# Reading a minibinder interface on ArsD, mutant by mutant

The starting design is a 71-residue helical minibinder that rests its third and fourth helices against ArsD, the arsenical resistance operon transcriptional repressor from bacteria.

Target sequence: MKIEFYEPAMCCTTGLCGPSVDERLVRLNEDLRRLQAEEPGITVERYAINQRPFKFRDNADVYKLVTANGKKILPVTTVDGKVVKTRNYPSYDEMRAELDRGTHES

Starting design: QSLSALYARYNVKNKRDFKRFIRAIEREMGGAHPSALEFMELILELIDEEEFERSVESMAEDLIDYLEANQ

A model of the two together, with the target as the first chain:
Amino acid sequence: MKIEFYEPAMCCTTGLCGPSVDERLVRLNEDLRRLQAEEPGITVERYAINQRPFKFRDNADVYKLVTANGKKILPVTTVDGKVVKTRNYPSYDEMRAELDRGTHES
Amino acid sequence: QSLSALYARYNVKNKRDFKRFIRAIEREMGGAHPSALEFMELILELIDEEEFERSVESMAEDLIDYLEANQ
């Protein structure tokens, strides 16, 4: 399973580089660390629009969302290329649900 | 002439300089990749000058890598 984050322009991914702590990024980083420890086979990648703009073209659905809505649609999260969240980061529970859906064993 | 050498000649410091670089790419490549260059202009409109200045080298590298890979 591959989780990709298409992010707005930012100084860094920690939430600690700006004039104030970005609690959304701190929480995301905690949730991702937990998820990866529980599921070491997942891959996480992060693309800021002002650093890796052409990654946004690599996913046709992400490209359409950004061209239609502008930066307000960011962040956008995909799981195995499928858009699962727009405008906000997914919670731990949302990410866990996507993982369980993709790895559901009957 | 490489796109990296072209970029170096424009001494890009702000969005206006980057747009001049984009127009030079259009001339150099005979109008190839119009949607890629239009997308780059959209990105420049979506970020402010501080956000641009923080990452101009990364954006230029990403654009050049894309165009050279798709020649």

Every structure and change in binding here comes from computation, not from experiment.

On helix 3, the binder's F39, M40 and I43 gather around the target's P53, while S35 hydrogen-bonds to the target's R57. On helix 4, the binder's E51 and S55 hydrogen-bond to the target's N50, D62 forms a salt bridge with the target's R52, and L63 and Y66 lie against the target's F54. Each mutant is built on, and compared with, the best design so far, called the working design.

## F39Q, M59W and Y66W

What do F39Q, M59W and Y66W do to binding?

Result: They are predicted to impair it. On helix 3, Q39 hydrogen-bonds to the target's R57 but gives up the phenyl ring's contact with the target's P53 and F54. On helix 4, W59 adds a hydrogen bond to the target's N50 backbone, while W66 loses the tyrosine's bond to R57. Lost nonpolar contact may outweigh the new bonds, though no mutation is isolated.

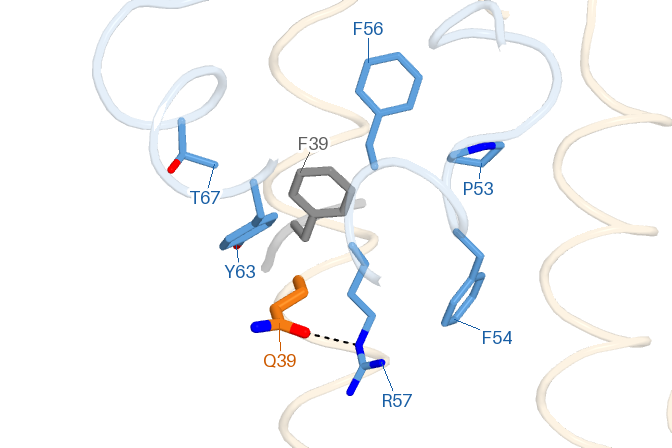
F39Q near the target's P53, F54, R57 and Y63, with the old side chain gray, the new one orange and target residues blue. These views use one predicted model apiece and draw its polar contacts as dashes; only those that persist from model to model count as bonds in the text.

## I43K

Is predicted binding lower or higher after I43K?

Result: Much lower. I43, on helix 3, nestles against the target's I49 and P53; with lysine there, no reliable bound arrangement emerges. This greasy patch probably cannot compensate a charge for losing its water.

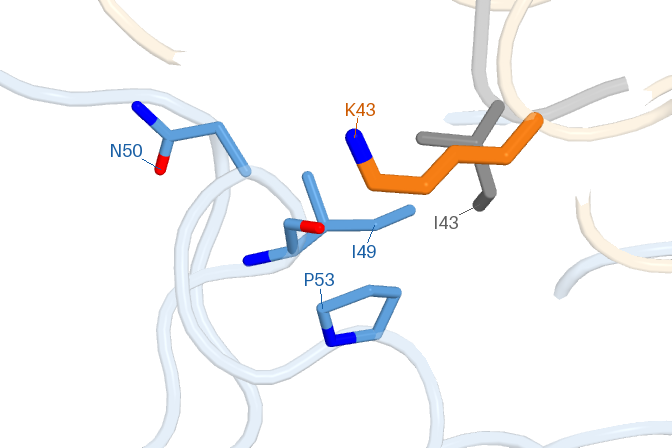
I43K beside the target's I49, N50 and P53.

## S35Q, M40L and I47S

Would the S35Q, M40L, I47S mutant bind more weakly than the working design, or more strongly?

Result: Far more weakly, the prediction says. L40 keeps methionine's contacts, but Q35 loses a backbone hydrogen bond to the target's R57. In the loop after helix 3, S47 leaves the target's N50, and the binder's E51 and S55 lose their bonds to N50 too. Loosening that region may be the cost.

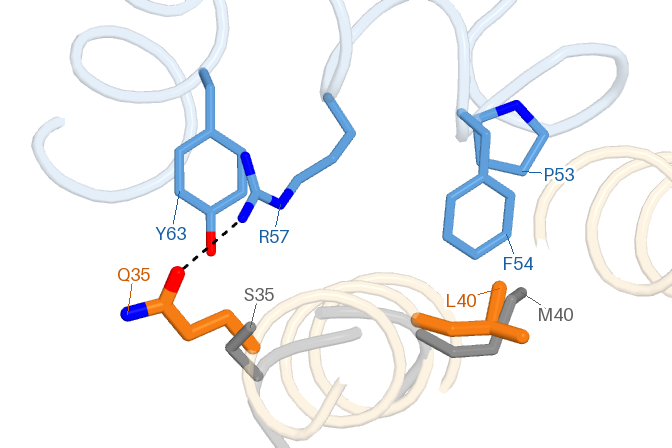
M40L and S35Q with the target's P53, F54, R57 and Y63.

## S55G

Is this a worse binder after S55G?

Result: No, it is predicted to bind better, and S55G is carried forward. Serine, on helix 4, hydrogen-bonds to the target's N50, whereas glycine only grazes the target's N50 and Q51. The contacts do not explain the gain; perhaps the serine crowds this spot.

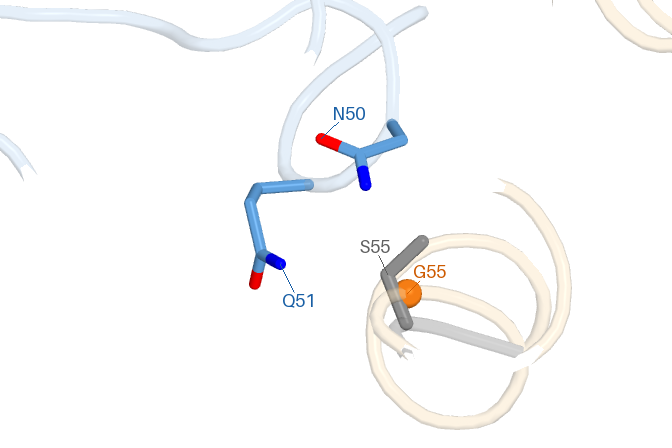
S55G next to the target's N50 and Q51.

## L42F, R54A and S58D

Is the L42F, R54A, S58D mutant a weaker or stronger partner?

Result: Stronger, as modelled, and all three mutations join the working design. On helix 3, F42 extends leucine's contact with the target's T67 to its V66. On helix 4, A54 settles against the target's C11, which arginine only brushes, and D58 stays against the target's Q51 without serine's hydrogen bond. A closer nonpolar fit is plausible, but the credit cannot be divided.

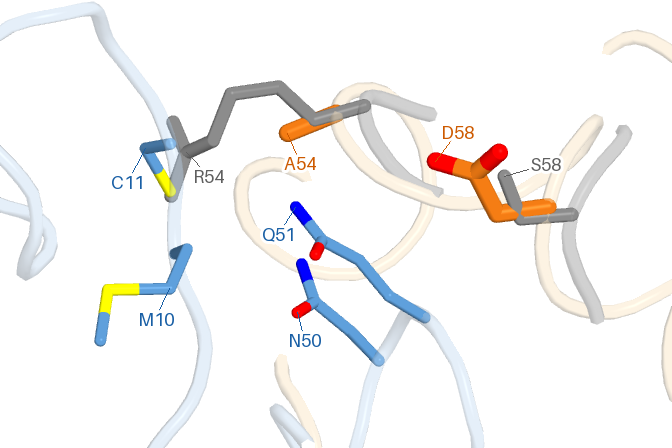
R54A and S58D facing the target's M10, C11, N50 and Q51.

## A36V, M40V and D62K

Which way do A36V, M40V and D62K shift affinity?

Result: Steeply downward, by prediction. Both helix 3 valines touch the target's F54. On helix 4, however, K62 replaces a salt bridge to the target's R52 with neighboring positive charges, and loses the hydrogen bond to the target's F54 backbone. The binder's F39 also slips off P53 and F54. Repulsion is the leading suspect, though untested alone.

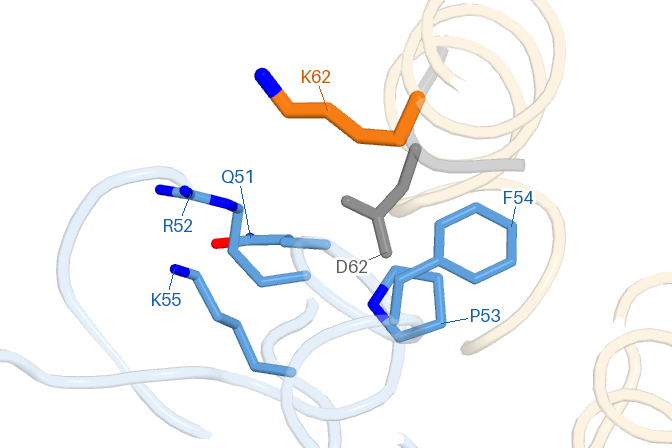
D62K among the target's R52, P53 and F54.

## Y7F, M59L and L67I

What do Y7F, M59L and L67I do to binding?

Result: They leave predicted binding about the same, so none is kept. Binder positions 7, on helix 1, and 67, on helix 4, make no lasting target contact. L59 covers the target's N50 and P53 as methionine does.

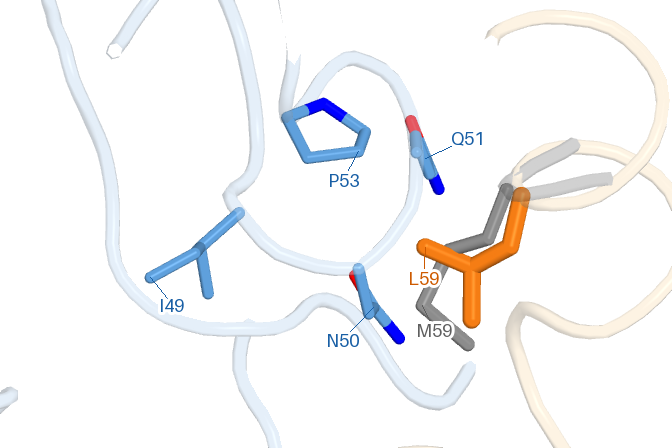
M59L with the target's I49, N50, Q51 and P53.

## M59L

Is computed binding lower or higher after M59L alone?

Result: Neither; it is essentially the same. Leucine, similarly sized and nonpolar, again meets the target's N50 and P53. The binder's Y66 loses its hydrogen bond to the target's R57 at no evident net cost.

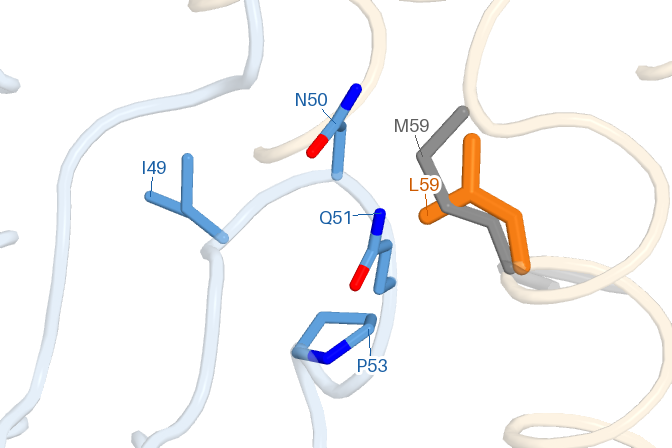
M59L against the target's N50 and P53.

## Y7F, E53R and M59L

Would the Y7F, E53R, M59L mutant bind more weakly or more strongly?

Result: Probably neither; the predictions are roughly equal. L59 behaves as before, and F7 stays off the target. E53R reverses a charge on helix 4, but neither side chain steadily touches the target, which likely explains the tolerance.

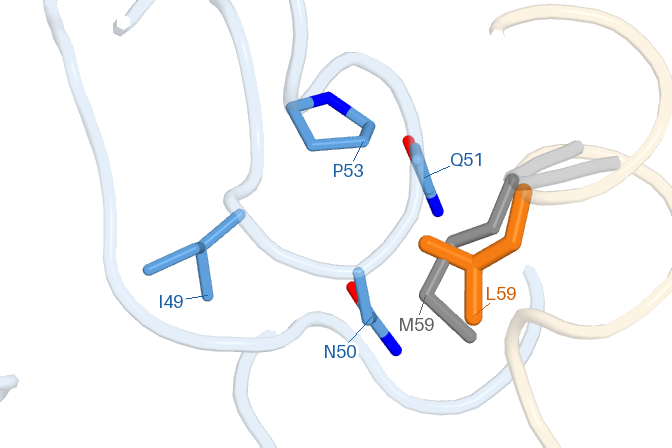
M59L near the target's N50, Q51 and P53.

## Q1S, S35E, I43V and Y66E

Is this a worse binder after Q1S, S35E, I43V and Y66E?

Result: No, it is expected to bind better, and becomes the working design. E35 and E66 replace hydrogen bonds to the target's R57 with salt bridges, although E66 also nears the target's like-charged D58. V43 preserves contact with the target's I49 and P53, the binder's F39 gains the target's F56, and S1 stays clear. Charge pairing or repacking could be responsible.

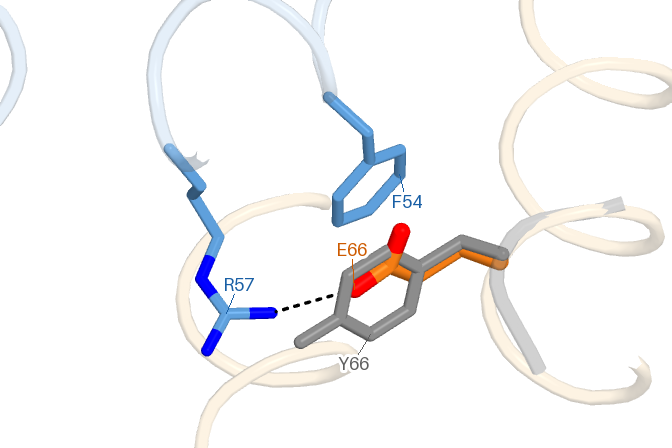
Y66E beside the target's F54 and R57.

## E66Q

Is the E66Q mutant a weaker or stronger partner?

Result: Apparently neither, as modelled, so E66 stays. Glutamine still lies on the target's F54 but drops both the salt bridge to R57 and the repulsion from the target's D58. These may cancel, or both may be small.

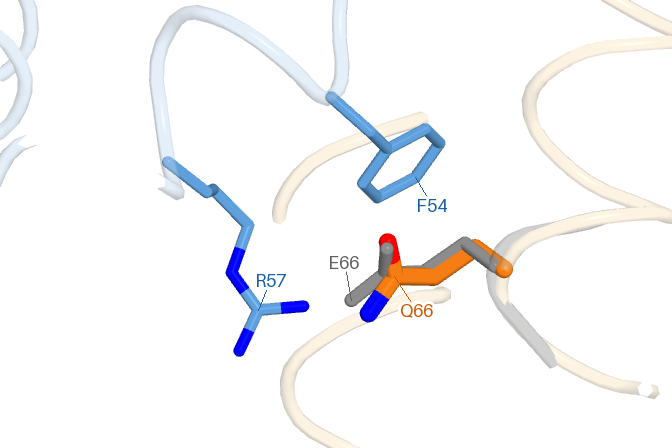
E66Q with the target's F54 and R57.

## E51Q

Which way does E51Q shift affinity?

Result: Neither way; predicted affinity holds steady, and E51 stays. On helix 4, glutamine keeps glutamate's contacts with the target's A9 and C17 and the backbone hydrogen bond to N50. None of these requires a charge.

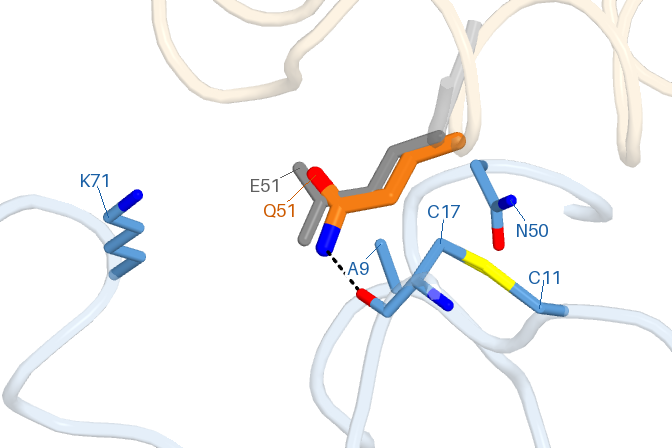
E51Q near the target's A9, C17 and N50.

## K19R, M29L and E66Y

What do K19R, M29L and E66Y do to binding?

Result: They leave computed binding essentially unchanged and are not adopted. Binder positions 19 and 29, on helix 2, have no sustained target contact. Y66 keeps the target's F54 but loses the salt bridge, suggesting again that the earlier gain does not depend on E66.

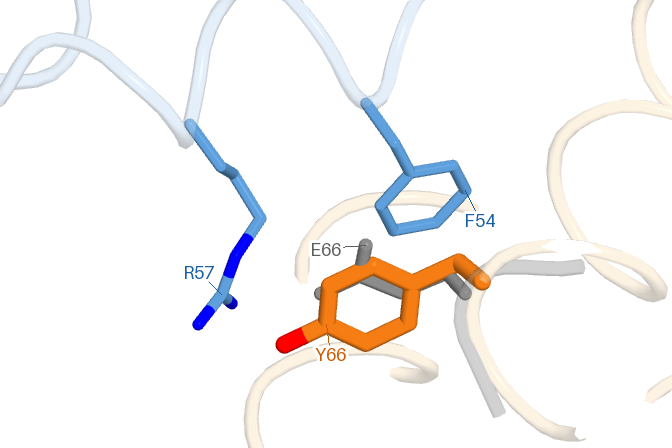
E66Y alongside the target's F54 and R57.

## A36D, M40E, E51Y and M59Q

Is predicted binding lower or higher after A36D, M40E, E51Y and M59Q?

Result: Far lower. D36 takes over E35's salt bridge to the target's R57, and Y51 trades the target's C17 for M10 and C11. But E40 largely withdraws from the target's P53 and F54, and Q59 loses the target's N50. Replacing both methionines with polar groups probably spoils the nonpolar core, though neither change is tested alone.

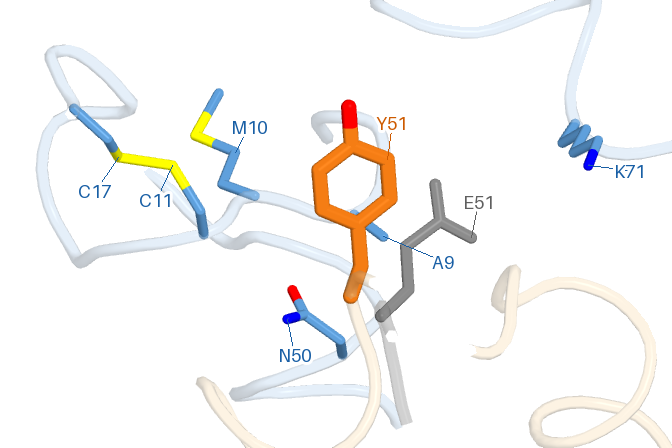
E51Y with the target's A9, M10, C11, C17 and N50.

## F39G, L46Q, D62F and L63M

Would the F39G, L46Q, D62F, L63M mutant bind more weakly or more strongly?

Result: Much more weakly, by prediction, and no dependable complex emerges. The mutations remove the binder's central ring, its partner for the target's R52, and leucines resting on the target's G70 and F54. Any of these losses could contribute.

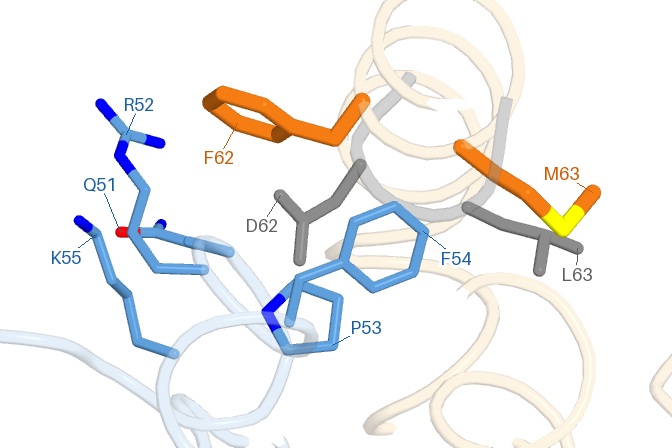
D62F and L63M by the target's R52, P53 and F54.

## A36I, F39L and A54V

Is this a worse binder after A36I, F39L and A54V?

Result: Yes, it is predicted to bind worse. I36 gains firmer contact with the target's F54, and V54 spreads from the target's C11 to M10 and C12. L39, however, loses the target's P53, F56 and T67. Added contact at the edges seemingly cannot repay a loss at the center.

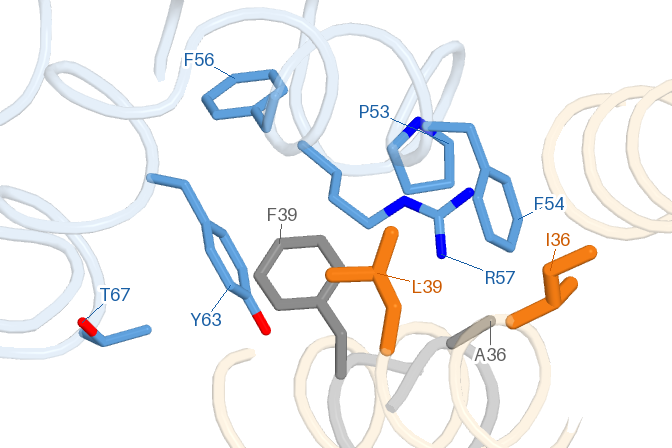
F39L and A36I amid the target's P53, F54, F56, R57 and Y63.

## F39L, F42V and E50D

Is the F39L, F42V, E50D mutant a weaker or stronger partner?

Result: Weaker, as modelled. L39 loses the target's F56 and T67, V42 leaves the target's V66 and scarcely reaches T67, and D50 gives up a faint touch on the target's C11. The binder's E35 also loses its salt bridge. Smaller side chains probably leave this face underfilled.

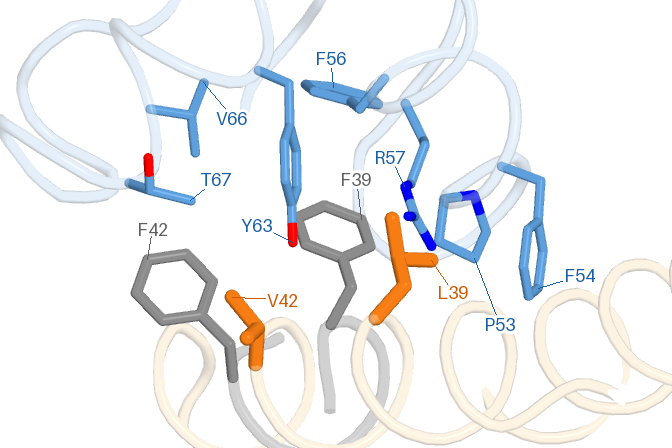
F39L and F42V with the target's F56, Y63, V66 and T67.

## What ArsD wants from a binder

The best design carries Q1S, S35E, L42F, I43V, R54A, S55G, S58D and Y66E. It is predicted to bind far better than the start, with a confidently modelled interface.

Final design: SSLSALYARYNVKNKRDFKRFIRAIEREMGGAHPEALEFMEFVLELIDEEEFEAGVEDMAEDLIDELEANQ

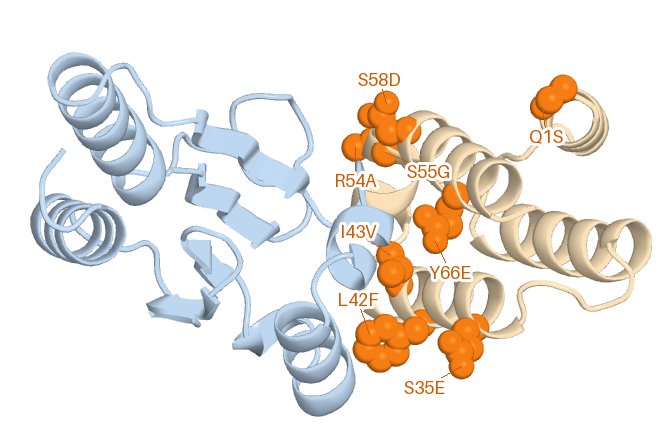
The final complex, with the target pale blue, the binder pale orange and side chains that differ from the start as orange spheres.

The predictions favor a nonpolar core around the target's P53 and F54. Phenylalanine at binder position 39 spans the target from P53 to T67, and every mutant replacing it fares worse, though always alongside other mutations. Nearby, the favored residues are phenylalanine at 42, valine or isoleucine at 43, methionine at 40, methionine or leucine at 59, and the original leucines at 46 and 63.

Around this core, the predictions favor aspartate at 62 for the target's R52, glutamate at 35 for its R57, and small residues at 54 and especially 55, where glycine helps on its own. Binder positions 51 and 66 do not appear to need their charges. They argue against lysine at 43 and, less directly, against a positive charge facing R52, polar replacements for the core methionines, and smaller side chains at 39 and 42.